Interviewer: The target is a hydrogenase maturation protease from a Pseudomonadota bacterium.

Its sequence: MSKTIIIGLGNPVLSDDALGIKAATILRQRLLSDQRIEVIEAYTGGLNLMELMEGYDRAIVVDAVTTGCHQPGTLVELSLNDLLASRNTTSSHDASLVVALETGRMLGLKLPTAISFFGIETLETGDFGEELSAPVRHALPLLVAEIMTILNREVTA

The starting minibinder: HRSRREEKERRKEMVKERMQRTFKKMLGIMEQNHRDALEDHEDEDDHDSDEEREEREARIERSMREFREEMIELKEWAMRRIDQQ

Computed backbone of the complex, before any changes:
């Protein structure tokens, strides 16, 4: 049985930076009965994220995205290569995850072969608050629906 | 005919060397991405105030500094794990 981990990444007290945390809360409730899927919250990246993924076949990371390429509220899907691309202003934590995964594989850790990054474009502000901005709040259900659709495509595997 | 202990230590050193090459490669990629990010914003800088430009450059520099710090942590973790094998 293929095992998937969904990691909602963020800071719950920094407005739109809480996106991944809020998405994880919703996804956990919708996926409670699915033994193939684990949903967790994480607050730091890099090494910590890699360690959380150990033992899973697939990982989905949900985070706020500040590429500057889209209006706030736009759904974004990124690959590992996109995280390394020079034109993205991704957080240092995402880039360090790529290196951590390479390192872990070199050391023989059982790490996912399928890793996806989903998010919503936000403005980089650092404002305190537990509430999402309106564009991001309105996009959150759409992001969740997209992730659920992707998970359902694996029904025939 | 090497002893089992000598063989184990040689394997650890080989893994450490591969690890160092990987870190250098990835750091080089991120240093280049950092430079490219600064260059890509040059046309935008023509329209920004000095303060806006400085804030953007500071964010880019902070991101690279944080990445370097995380690489140090990762390297230390990896070396400890290799030594435990």
């Amino acid at each position: 049985m293929s095992k998937t981990i969904i990691i909602g990444l963020g800071n719950p007290v920094l407005s739109d930076d809480a996106l991944g945390i809020k998405a994880a809360t919703i996804l956990r409730q919708r996926l409670l009965s699915d033994q193939r899927i684990e949903v967790i919250e994480a607050y730091t990246g890099g090494l910590n994220l890699m360690e959380l993924m150990e033992g899973y076949d697939r990982a989905i990371v949900v985070d706020a995205v500040t590429t500057g390429c889209h209006q706030p509220g736009t759904l974004v899907e990124l690959s590992l290569n996109d995280l390394l691309a020079s034109r993205n202003t991704t957080s240092s934590h995402d880039a360090s995850l790529v290196v951590a995964l390479e390192t872990g594989r070199m050391l023989g850790l059982k790490l996912p072969t399928a890793i996806s990054f989903f998010g919503i474009e936000t403005l980089e502000t650092g404002d305190f608050g537990e509430e999402l901005s309106a564009p991001v709040r309105h996009a959150l259900p759409l992001l969740v629906a997209e992730i659920m659709t992707i998970l359902n495509r694996e029904v025939t595997a | 005919h090497r002893s089992r202990r000598e063989e184990k230590e040689r394997r650890k050193e080989m893994v450490k060397e591969r690890m160092q090459r990987t870190f250098k490669k990835m750091l080089g990629i991120m240093e280049q991405n950092h430079r490219d990010a600064l260059e890509d914003h040059e046309d935008e800088d023509d329209h920004d105030s000095d303060e806006e430009r400085e804030e953007r450059e500071a964010r880019i520099e902070r991101s690279m500094r944080e990445f370097r710090e995380e690489m140090i942590e990762l390297k230390e973790w990896a070396m400890r794990r290799i030594d435990q094998q």

Designer: Every structure and binding outcome here is computed, not measured.

Interviewer: True or false: D to E at position 40 of the binder, with E to D at position 70, would boost affinity.

Designer: True, predicted affinity goes up, and this variant becomes the parent. Position 40, in the first helix, loses its salt bridge to the target's R87. In the second helix, the shorter D70 keeps the hydrogen bond to the target's S96 and adds one to H93. That bond may explain the gain, though the replacements come together.

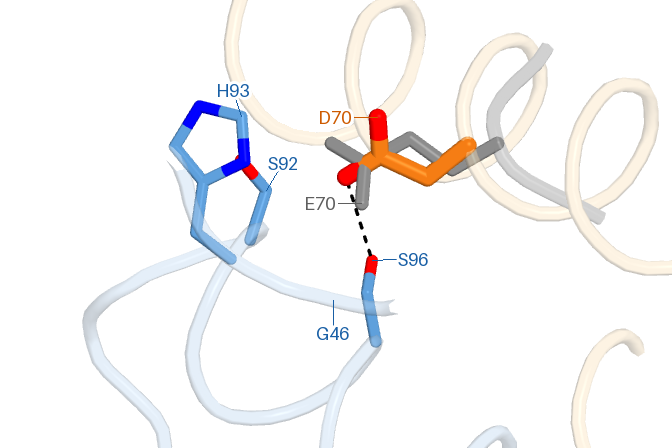
E to D at position 70 near the target's S92, H93 and S96, with the old side chain gray, the new one orange and target residues blue. Each close-up shows one of several predicted models, with close polar atoms joined by dashes; only those that persist from model to model count as bonds in the text.

Interviewer: Could N to F at position 33, with R to E at position 81, strengthen binding?

Designer: No, it is predicted to reduce binding. N33, in the first helix, hydrogen-bonds to the backbone of the target's L84 and touches S86. Phenylalanine cannot make that bond and rests against T90 instead. In the second helix, E81 mostly loses arginine's contact with the target's L107. Either loss could matter.

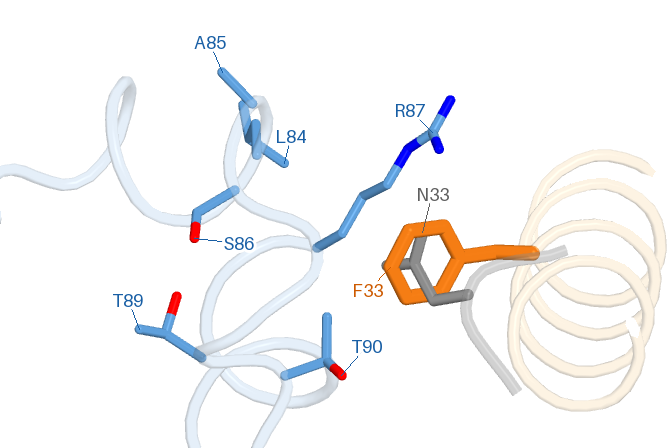
N to F at position 33, with the target's L84, S86, R87 and T90.

Interviewer: Does the variant with D to N at position 70 bind more tightly than the parent?

Designer: No, predicted binding is weaker. Asparagine still bonds to the target's S96, but not to H93. It is nearly aspartate's size but uncharged, and the longer glutamate also misses H93, so I infer that this site suits a short, acidic side chain.

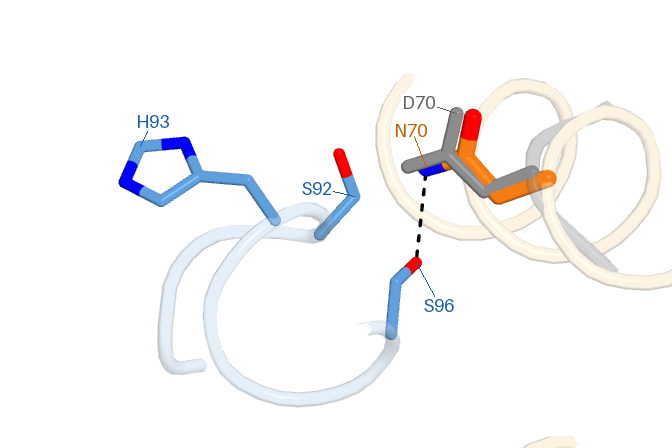
D to N at position 70, with the target's S92, H93 and S96.

Interviewer: Evaluate E to N at position 66 with R to Q at position 81: better binder, worse or equivalent?

Designer: Equivalent, as modelled, so the parent stays. Position 66, in the second helix, gives up its hydrogen bond to the target's S92, while Q81 lies against L107 as arginine does. Neither that bond nor a positive charge at 81 looks essential.

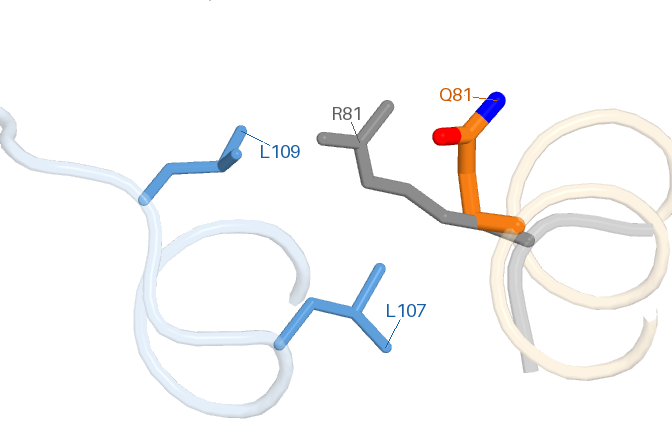
R to Q at position 81, with the target's L107 and L109.

Interviewer: Is R to Q at position 18 likely to gain or lose affinity?

Designer: Likely neither; predicted affinity holds. Both side chains lean from the first helix onto the target's M106. A contact with methionine can be made by the carbon stem of either, which may be why the charge is dispensable.

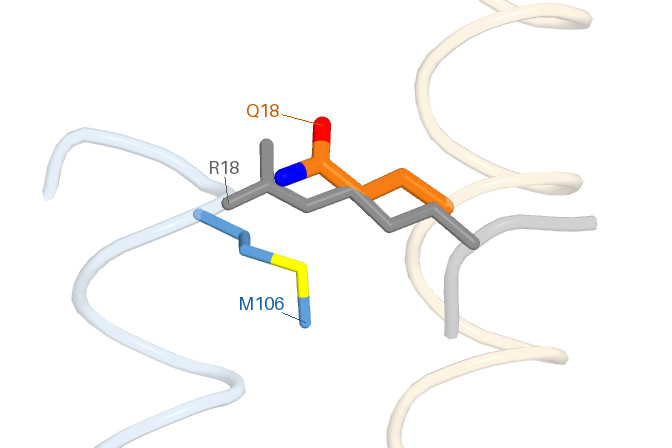
R to Q at position 18, with the target's M106.

Interviewer: True or false: N to Y at position 33, with E to K at position 73, would raise affinity.

Designer: False; computed affinity goes down. Y33 only grazes the target's L84, without the backbone hydrogen bond. K73, a charge reversal in the second helix, keeps little of glutamate's contact with the target's L47. Both variants with a ring at 33 lose the bond and fare worse, which suggests asparagine matters, but each carries another replacement.

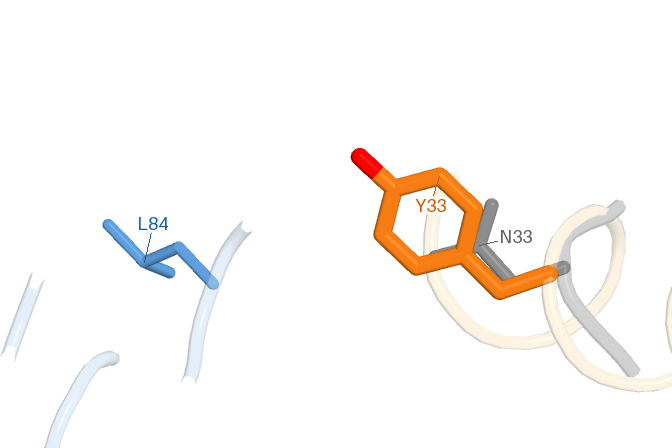
N to Y at position 33 near the target's L84, with the old binder laid onto the new pose.

Interviewer: Could R to V at position 18 improve binding?

Designer: No, binding is expected to stay level. Valine touches the target's E102 as well as M106. Nearby contacts reshuffle: the binder's T22 gains a hydrogen bond to E102, while its M19 and T22 leave M106 and its F23 leaves V99. The gains and losses may cancel.

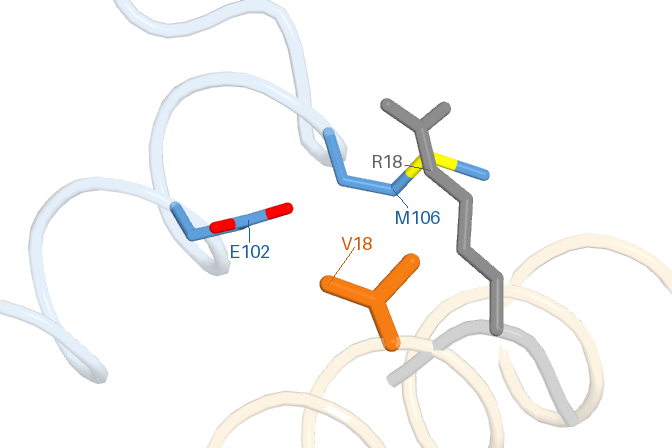
R to V at position 18, with the target's E102 and M106.

Interviewer: Does M to F at position 19, with L to F at position 74, give tighter binding than the parent?

Designer: No, binding is predicted to be far weaker, and the binder cannot be placed reliably. In the parent, M19 meets the target's T103, M106 and L107, while L74 reaches from the second helix to V99, A100 and T103. Rigid rings may crowd this largely nonpolar patch, but I cannot tell which is responsible.

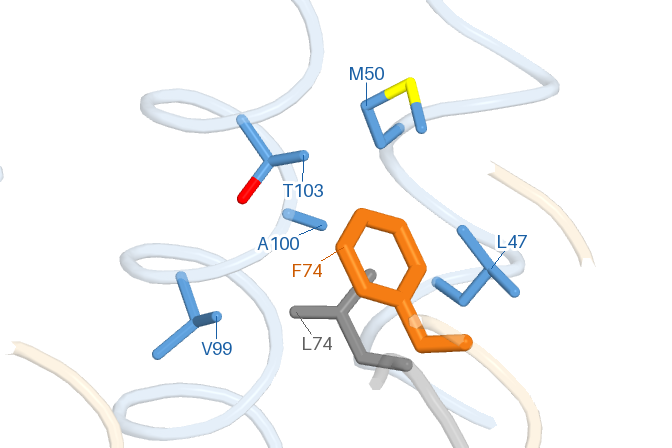
L to F at position 74, with the target's L47, M50, V99, A100 and T103.

Interviewer: How about R to H at position 18 with A to R at position 78: better, worse or equivalent?

Designer: A far worse binder by prediction, with no trustworthy placement on the target. A78, in the second helix, sits just at the edge of contact with the target's T103 and L107, where a long, charged arginine may not fit. Since position 18 accepts glutamine and valine, I suspect 78, without being able to clear histidine.

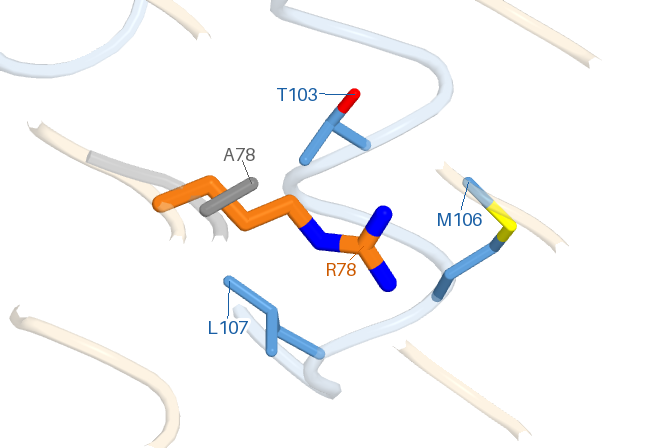
A to R at position 78, with the target's T103, M106 and L107.

Interviewer: Should Q to A at position 84 gain or lose affinity?

Designer: Neither; affinity is expected to hold. This position is at the far end of the binder's second helix, and neither side chain makes a lasting contact with the target, so trimming it probably removes nothing useful.

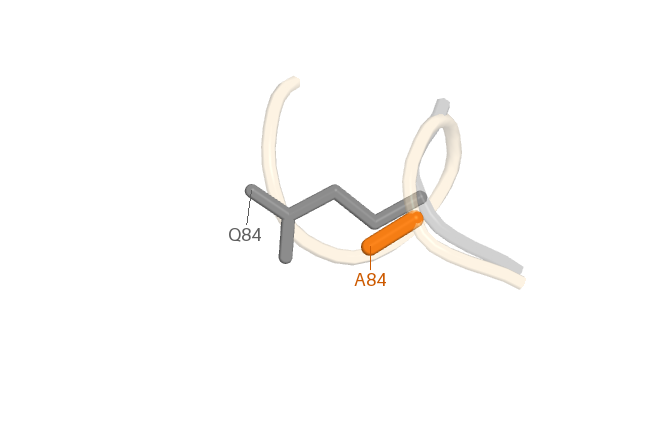
Q to A at position 84, with no target residue close enough to draw.

Interviewer: True or false: M to L at position 19, with E to H at position 73, would increase affinity.

Designer: False; modelled affinity stays level. Leucine keeps the target's T103 and M106 but not L107, and H73 lets go of L47. Another flexible nonpolar side chain seems adequate at 19, and the contact from 73 looks expendable.

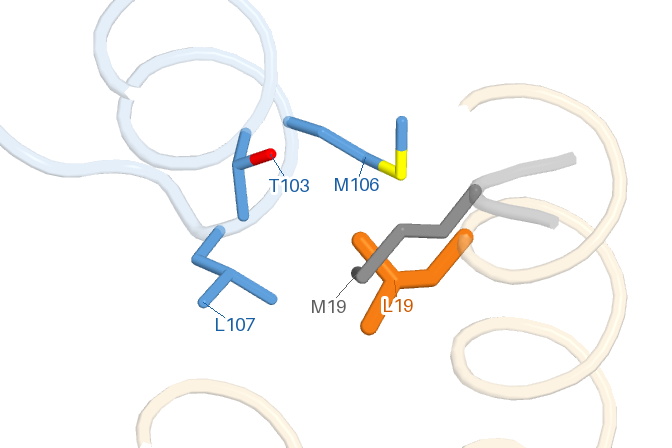
M to L at position 19, with the target's T103, M106 and L107.

Interviewer: Could M to R at position 19 tighten binding?

Designer: No, predicted binding drops sharply. Arginine leaves the target's T103 and L107 and only brushes M106. The whole binder shifts, with its F23 moving from the target's V99 to M106. With leucine tolerated here, the likely reason is that this greasy patch cannot accommodate a charge.

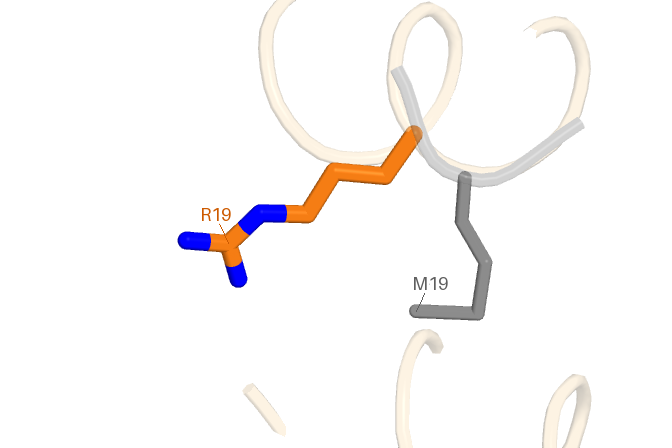
M to R at position 19, with the old binder laid onto the new pose and no target residue close enough to draw.

Interviewer: Does M to S at position 26, with F to L at position 67, bind more tightly than the parent?

Designer: No, predicted binding is essentially unchanged. Serine, in the first helix, still touches the target's V99. L67, in the second, keeps S96 but loses A95 and V99. New backbone hydrogen bonds link the binder's L67 and S63 to the target's S92, and its R59 to E124, perhaps offsetting the lost packing.

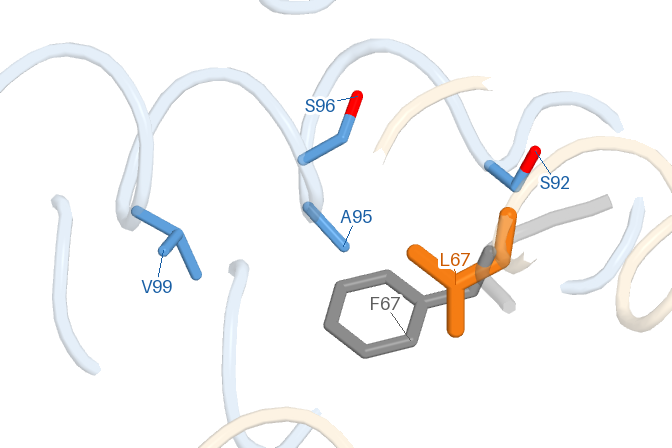
F to L at position 67, with the target's S92, A95, S96 and V99.

Interviewer: Evaluate R to A at position 10 with R to K at position 18: better, worse or equivalent?

Designer: Equivalent in the prediction. Position 10, early in the first helix, has no consistent contact with the target either way. Lysine takes over arginine's contact with the target's M106, so the interface changes little.

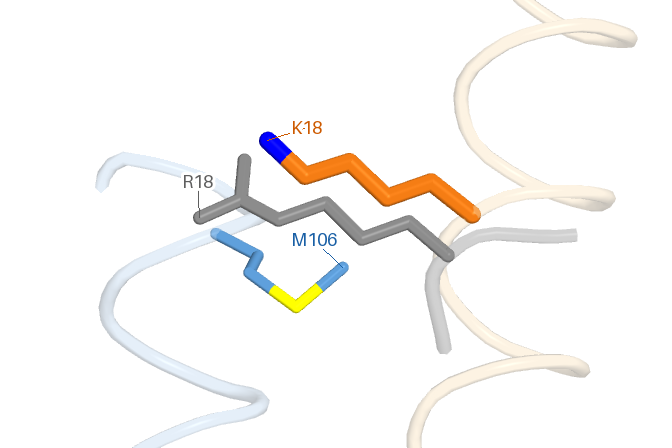
R to K at position 18, with the target's M106.

Interviewer: Is M to Y at position 26 likely to gain or lose affinity?

Designer: It is predicted to gain, and this variant becomes the parent. Methionine touches only the target's V99, whereas tyrosine spreads across L84, V98, V99 and E102 and hydrogen-bonds to E102. A broad ring with a polar tip seems well matched to nonpolar surface bordered by an acid. The binder's W77 also picks up the target's T103, while its T22 loses M106.

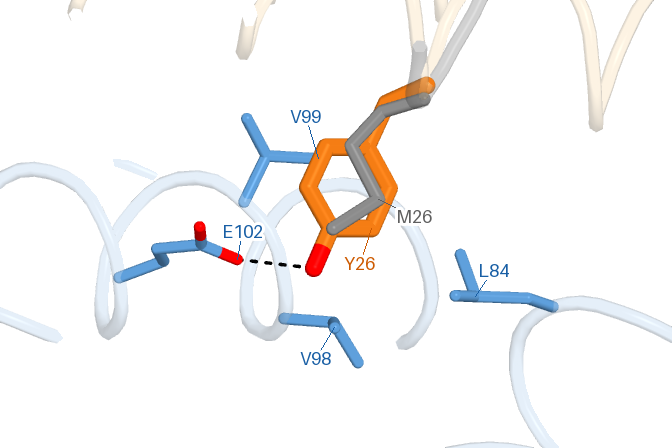
M to Y at position 26, with the target's L84, V98, V99 and E102.

Interviewer: Which design is best overall?

Designer: That one, which is predicted to bind far better than the start. It carries D to E at position 40, E to D at position 70 and M to Y at position 26. In its model, E40 does form the salt bridge with the target's R87, while D70 bonds to S96 but not H93, so those polar details are uncertain.

Its sequence: HRSRREEKERRKEMVKERMQRTFKKYLGIMEQNHRDALEEHEDEDDHDSDEEREEREARIERSMREFREDMIELKEWAMRRIDQQ

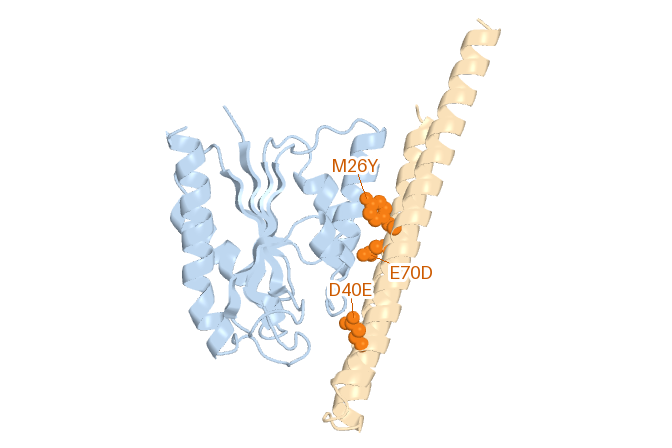
The final complex, with the target pale blue, the binder pale orange and side chains that differ from the start as orange spheres.

Interviewer: What does this target want from a binder?

Designer: The predictions favor nonpolar coverage of the target's helix from A95 to L107. The binder's M19, F23, M30, F67, M71 and L74 supply it, with W77 extending to L47, M50 and L109, though several of these are never varied. They favor methionine or leucine at 19, tyrosine at 26 to reach the target's E102, aspartate at 70 beside S96, and probably asparagine at 33 for the backbone of L84.

Position 18 accepts several kinds of side chain, and 10 and 84 tolerate alanine. The clearest thing to avoid is arginine at 19, followed by asparagine at 70. On evidence from paired replacements only, the predictions also caution against rings at 19, 33 and 74, and against a large, charged residue at 78.